User: A phenylalanine on the target, an HD domain-containing protein from Pseudomonadota, sits amid several side chains of a 66-residue minibinder. How do mutations change this interface?

Target: MSLLAKLTDIYEGRATRAYGLTDVHQLAHALQSAELAAEAGESPALILAALLHDVGHMVHELGEDPARAGVDDRHEDLGADWLAQHFPRQVSEPVRLHVAAKRYLCATEPGYTELLSEDSIRSLALQGGPMSAEECTDFRTRPFVEEALRLRRYDDAAKDPNRQTRRFGEFMAAYGALFLRIAAPPLAV

Starting binder: HHHFNFEGYSPEQRERIAILASLALKMARMEIAQLKKEGKPENEKFIAEGEKLEAMLIQIIKDALA

In silico complex, binder last:
């Protein structure tokens, strides 16, 4: 299905009717992640990356969460590849690296693994577990590694059911124009 | 009913705008559905605001893809 056909399905409402309870959880998680990034004073690109970091699950055809089915779906790669086709690297690459950032923190930060959610622990094992020392060294050389580490912190913190966030409409009123500038930067006058 | 003028935008920029608007539309619809499911009277204002955003995003997508 072409990108144009997928977008047409969305605005006619057909594709969005197929999302169930996981869509509601994903929205709350996405908003919490983006709000935490905004509260931390992150760039609009990283705030957008936080909002969209799980987009790989949204662009999948309907299916079960592959991590619960014992399969690493590589959603961060699928999401980042999709974002890179449409948005700058400042949006896509922190998303690409945010699972590697989890593996890195598991290897380098005492106590980090014990704070991960059940879903994050389950997926960690499928994703290769904590990084080796060689993997950590290589990871630290990657462009956008610092953004990915900060994004991972927001992702981890965005699993708090008691955290209040702005409603989506209020969030988009505050940041929507900045996100549009990322997608369609104005030409110099 | 709004119409957005994208004549000064490249095909790539129009596509990016439509994509962002489509993701925002999906999120707006999820929030509207959740607010309706909760059934609280105070949510009526927020549902109405969300439905206005939904309509605006639909129009943005149509005009960008025209």
């Amino acid at each position: 299905m072409s990108l144009l056909a997928k977008l047409t399905d969305i605005y006619e409402g057909r594709a969005t009717r197929a999302y169930g309870l996981t869509d509601v959880h994903q929205l709350a998680h996405a908003l919490q992640s983006a709000e935490l990034a905004a509260e931390a004073g992150e760039s609009p690109a990283l705030i957008l990356a936080a909002l969209l970091h799980d987009v790989g699950h949204m662009v999948h055809e309907l299916g079960e969460d592959p991590a619960r089915a014992g399969v690493d779906d590589r959603h961060e790669d699928l999401g980042a590849d999709w974002l890179a086709q449409h948005f700058p690297r400042q949006v896509s690459e922190p998303v690409r690296l945010h699972v590697a950032a989890k593996r890195y923190l598991c290897a380098t930060e005492p106590g980090y693994t014990e704070l991960l959610s059940e879903d994050s622990i389950r997926s960690l094992a499928l994703q290769g577990g904590p990084m080796s020392a060689e993997e950590c060294t290589d990871f630290r050389t990657r462009p956008f590694v610092e953004e990915a580490l900060r994004l991972r912190r927001y992702d981890d913190a965005a699993k708090d059911p008691n955290r209040q966030t702005r409603r989506f409409g209020e969030f988009m009123a505050a940041y929507g124009a900045l996100f549009l500038r990322i997608a369609a930067p104005p030409l110099a006058v | 009913h709004h119409h957005f003028n994208f004549e000064g935008y490249s095909p790539e920029q129009r596509e990016r705008i439509a994509i962002l608007a489509s993701l925002a539309l999906k999120m707006a619809r999820m929030e509207i559905a959740q607010l309706k499911k909760e059934g609280k009277p105070e949510n009526e204002k927020f549902i109405a605001e969300g439905e206005k955003l939904e309509a605006m995003l639909i129009q943005i997508i149509k005009d960008a893809l025209a």

Advisor: That residue, the target's Phe168, meets both binder helices, though the first helix makes most of the contacts. All structures and binding effects here are a model's predictions, not measurements.

User: What do R16K and E31D do in the first helix?

Advisor: They are predicted to impair binding, and the model cannot place the variant reliably. Originally, binder Arg16 and Glu31 hydrogen-bond to the target backbone at His86 and Phe168, respectively. Either shorter replacement might fall out of reach. The starting design remains the current lead.

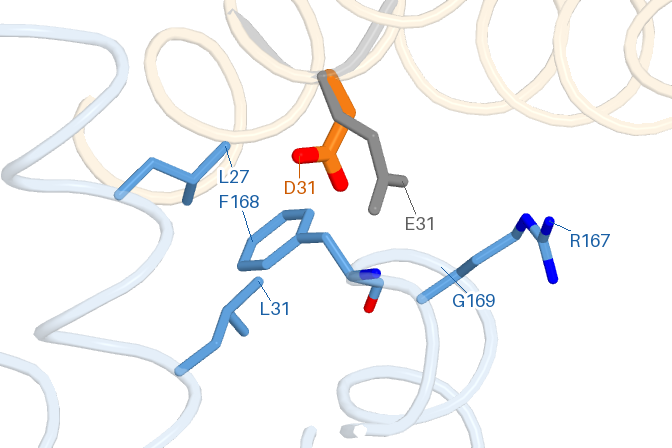
E31D overlaid on the earlier pose near target Arg167 and Phe168, with the old side chain gray, the new one orange and target residues blue. These views use one predicted model apiece and draw its polar contacts as dashes; the discussion ignores those that don't recur across predictions.

User: And E31D alone?

Advisor: This variant is less likely to bind, by the model, and its placement is also uncertain. Aspartate keeps the charge but is a carbon shorter, perhaps too short here for glutamate's contacts with target Arg167 and Phe168.

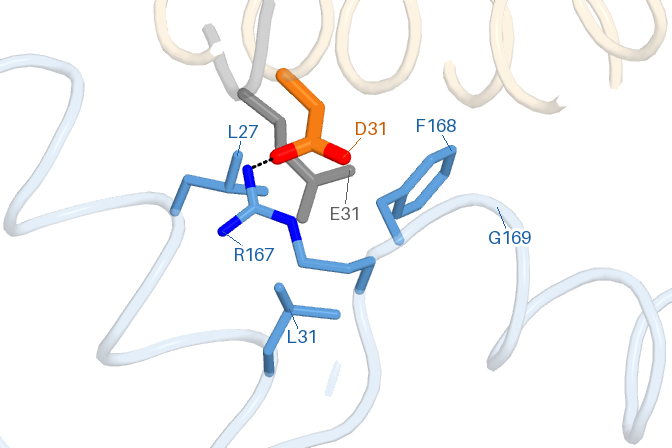
E31D beside target Arg167, Phe168 and Gly169.

User: What about L20I with F46Y?

Advisor: The modelled interaction gets weaker, with no dependable pose. Binder Leu20 originally nestles against target Phe87, Phe179 and Leu180, while Phe46, in the second helix, rests on target Arg167. Either the altered branching or the added hydroxyl could be responsible.

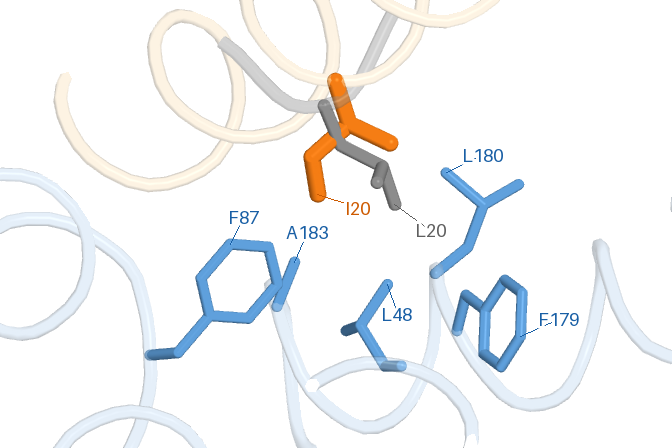
L20I near target Phe87, Phe179 and Leu180.

User: What happens with A24F?

Advisor: It is expected to be a much stronger binder and becomes the current lead. Alanine, midway along the first helix, touches only target Phe168. Phenylalanine reaches target Leu48, Leu51, Met172, Phe179 and Leu180, apparently filling a hydrophobic pocket that a methyl group leaves mostly empty.

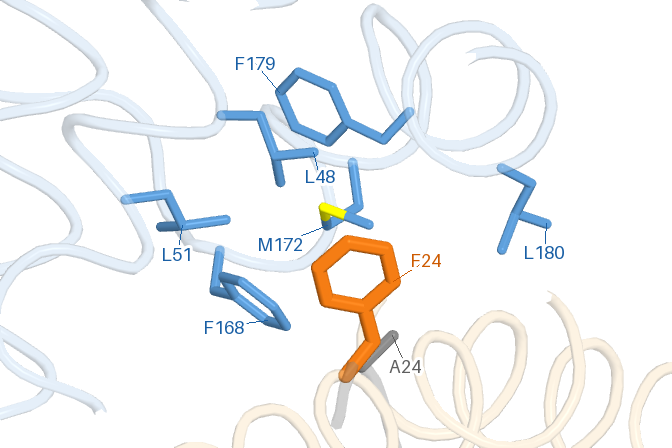
A24F among target Leu48, Leu51, Met172, Phe179 and Leu180.

User: How do E15D and L20I fare on that design?

Advisor: Predicted binding is essentially unchanged, so neither is kept. Binder Asp15 touches target Leu3 as glutamate does. Binder Ile20 retains target Phe87 and Leu180, trading Phe179 for Trp82 and His86. In this setting, the patch seems to accept either aliphatic shape.

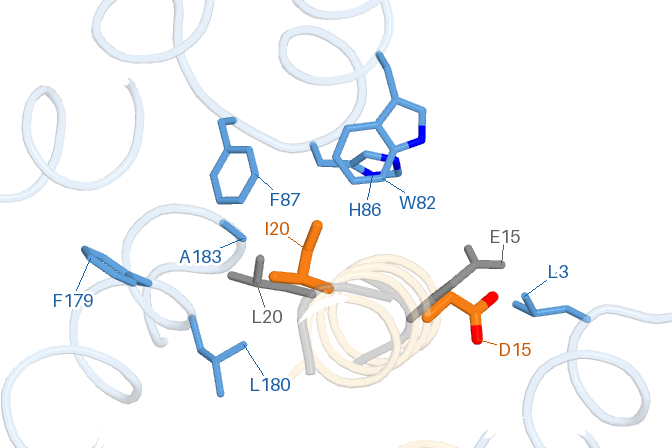
E15D and L20I near target Leu3, Trp82, Phe87 and Leu180.

User: And I19F?

Advisor: The model makes it less likely to bind. The ring keeps isoleucine's contacts with target Leu3, Trp82 and His86 and adds Leu7. However, binder Leu23, Phe24 and Leu25 lose target Leu52, Leu180 and Tyr11, respectively, suggesting that the bulk nudges the helix out of place.

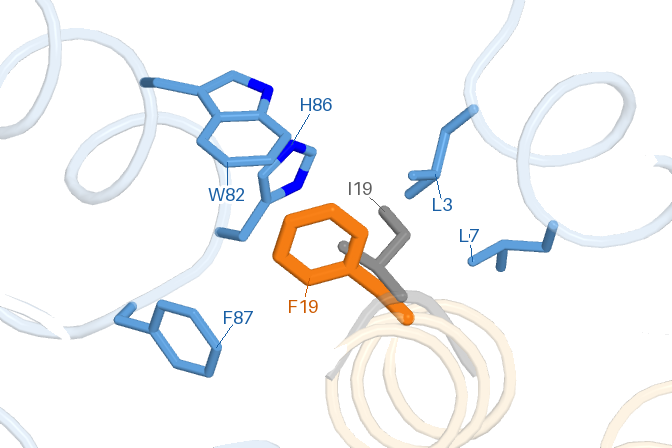
I19F beside target Leu3, Leu7, Trp82 and His86.

User: What comes of E15M with R16W?

Advisor: The modelled interaction gets much weaker. Binder Met15 lacks glutamate's steady contact with target Leu3, while Trp16 still meets target His86 but without arginine's charge. Farther away, binder Ile61 and Lys62 leave target Tyr11. The trial cannot separate the two mutations.

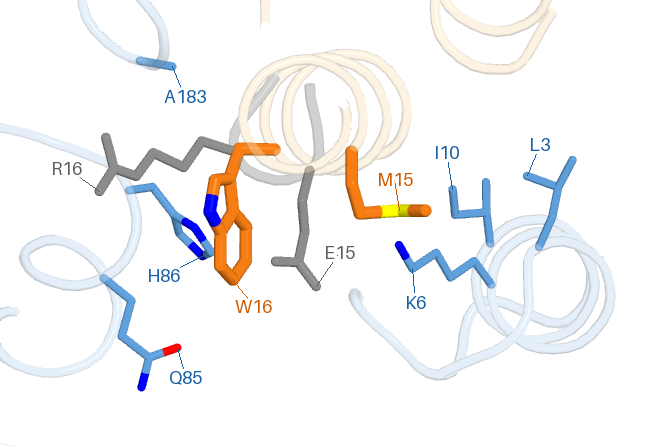
E15M and R16W near target Leu3 and His86.

User: What does I17V do?

Advisor: It leaves predicted binding about the same and is not adopted. Isoleucine rests on target Ala184, whereas the smaller valine only grazes it and Leu180. That contact probably contributes little.

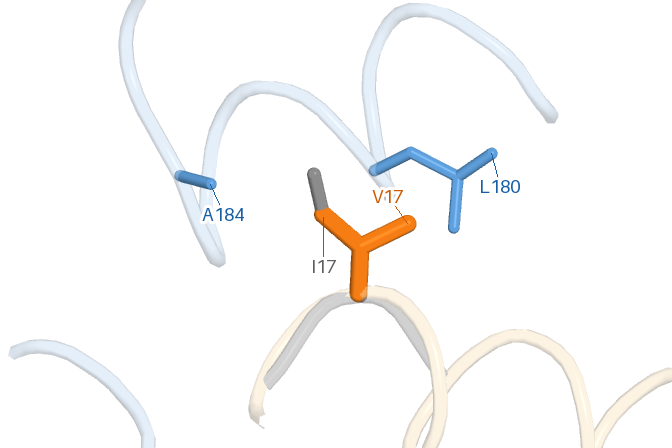
I17V beside target Leu180 and Ala184.

User: How about L23T with L25N?

Advisor: The pair is predicted to impair binding. Binder Leu23 lies against target Leu52 and Met58, but threonine merely brushes Tyr19, Leu52 and Trp82. Binder Asn25 loses leucine's contact with target Tyr11. Both mutations put polar groups at hydrophobic contacts, so either could be costly.

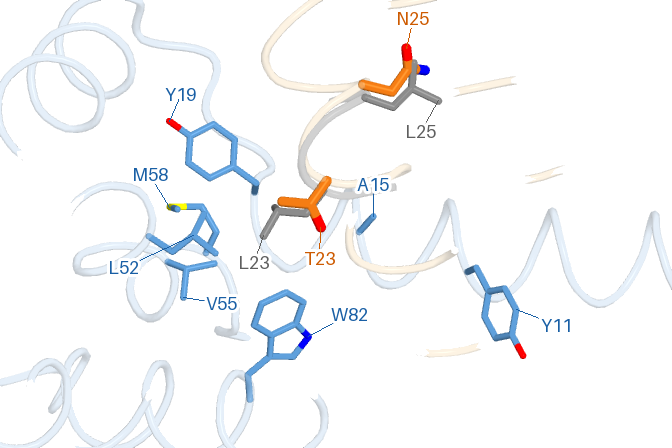
L23T and L25N near target Tyr11, Leu52, Met58 and Trp82.

User: And F46L?

Advisor: The model sees no real change in binding, and the current lead stays. Leucine leans on target Arg167 as phenylalanine does, so an aromatic ring seems unnecessary there.

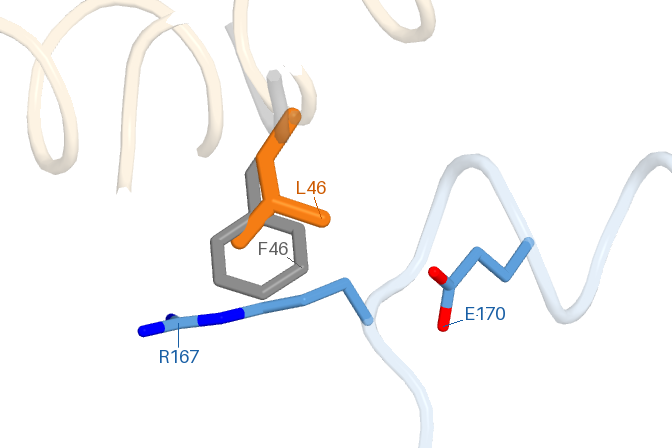
F46L beside target Arg167 and Glu170.

User: What about F4Y, in the binder's opening loop, with E31D?

Advisor: Together they are predicted to improve binding, and both carry forward into the current lead. Binder Tyr4 gives up phenylalanine's contacts with target Leu180 and Arg181. Binder Asp31 keeps the hydrogen bond to target Phe168's backbone, loses the one to Gly169, touches Leu27 and forms a salt bridge with Arg167. Binder Leu35 and Glu38 also engage that arginine, the latter through another salt bridge.

The charge pairing may help, but neither mutation can take the credit alone. E31D impairs predicted binding in the starting design, so its effect may depend on binder Phe24 or Tyr4.

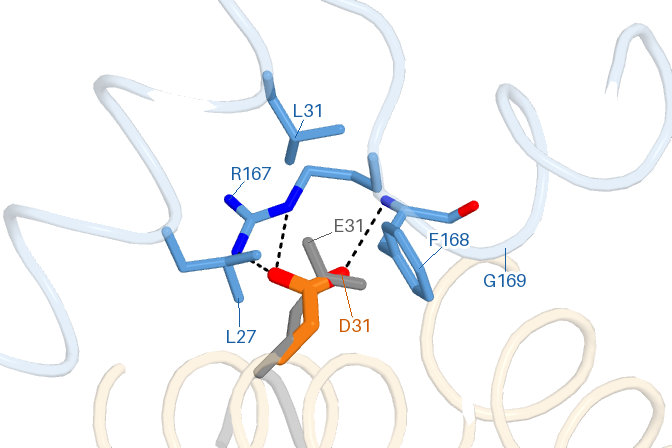
E31D near target Leu27, Arg167, Phe168 and Gly169.

User: How do R16E and L23S compare with that?

Advisor: The variant is expected to be a far weaker binder, and no reliable pose emerges. One mutation reverses a charge beside target His86. The other puts a small polar group where leucine meets target Leu52, Val55 and Trp82. Either could explain the drop.

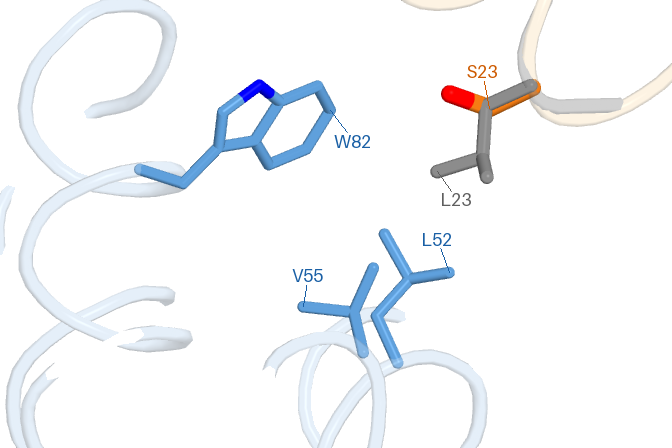
L23S overlaid on the earlier pose near target Leu52, Val55 and Trp82.

User: And L23N by itself?

Advisor: It is predicted to impair binding severely. Asparagine loses leucine's contacts with target Leu52, Val55 and Trp82, touching Met58 instead. Although similar in size, its amide probably suits this oily surface poorly, consistent with the threonine and serine trials.

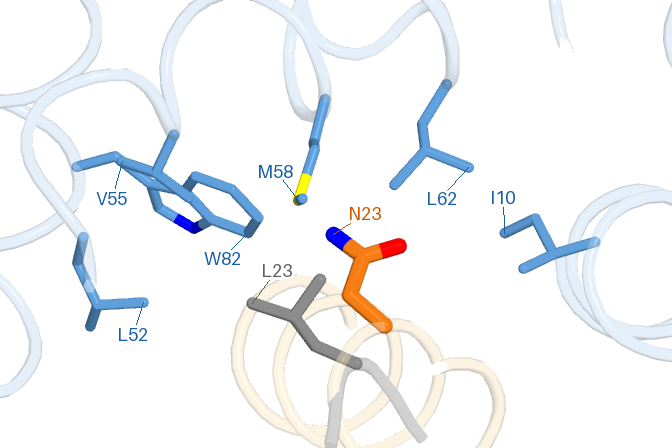
L23N among target Leu52, Val55, Met58 and Trp82.

User: What happens with R16A and F24W?

Advisor: This pair is far less likely to bind, by the model, which finds no trustworthy placement. Tryptophan may overfill the pocket where phenylalanine meets target Leu48, Phe168, Met172 and Phe179. But alanine also removes the long side chain resting on target His86, so the cause is unresolved.

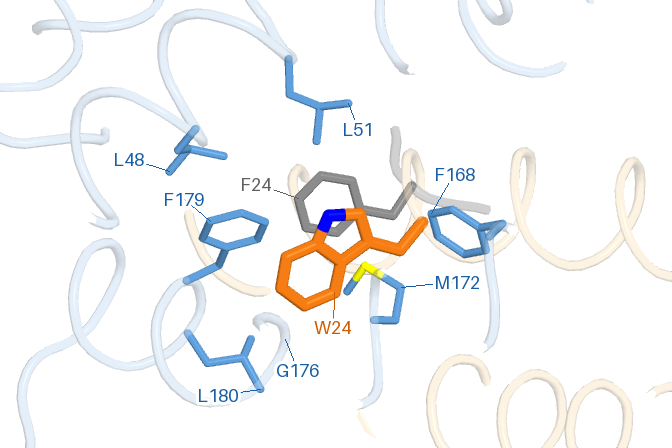
F24W among target Leu48, Phe168, Met172 and Phe179.

User: What does I17V do in the current lead?

Advisor: The modelled interaction holds steady, and the mutation is not kept. Valine replaces isoleucine's contact with target Ala184 with light touches on Leu180, Ala183 and Ala184. Binder Leu20 regains target Phe179 and binder Arg16 hydrogen-bonds to target His86's backbone, without evident benefit.

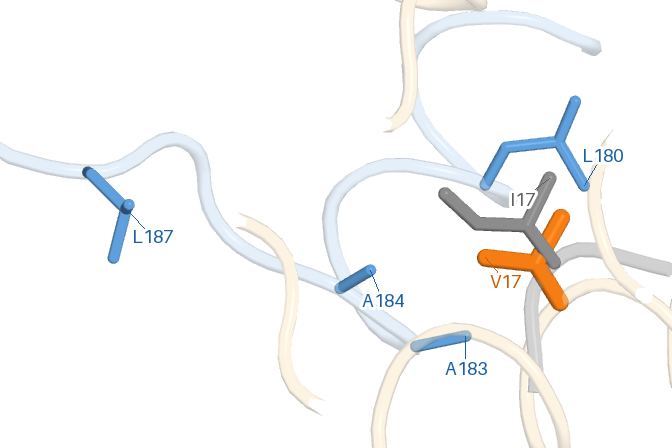
I17V beside target Leu180, Ala183 and Ala184.

User: Which design comes out best overall?

Advisor: The one carrying F4Y, A24F and E31D. It is expected to be a much stronger binder than the starting design, and the model is confident in its interface.

Final binder: HHHYNFEGYSPEQRERIAILASLFLKMARMDIAQLKKEGKPENEKFIAEGEKLEAMLIQIIKDALA

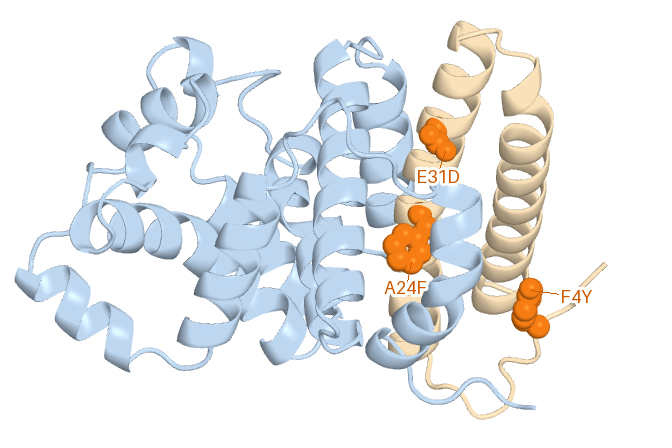
The whole final complex, with the target pale blue, the binder pale orange and the side chains that differ from the start as orange spheres.

User: So what does this target want from a binder?

Advisor: The predictions favor a helix with a well-fitted hydrophobic face. Binder position 24 wants phenylalanine in the pocket by target Leu48, Met172 and Phe179, and position 23 wants leucine against target Leu52, Val55 and Trp82. Position 19 prefers isoleucine to phenylalanine. With Phe24 present, position 20 accepts leucine or isoleucine, 17 tolerates valine and 46 tolerates leucine.

Around target Arg167 and Phe168, the model favors acidic binder residues at 31 and 38, though Asp31 is supported only alongside Tyr4 and Phe24. Keeping binder Arg16 and Leu25 is prudent, since every variant replacing them has weaker predicted binding, albeit always with another mutation. The predictions argue against extra bulk at 19, possibly tryptophan at 24, and most clearly polar side chains at 23.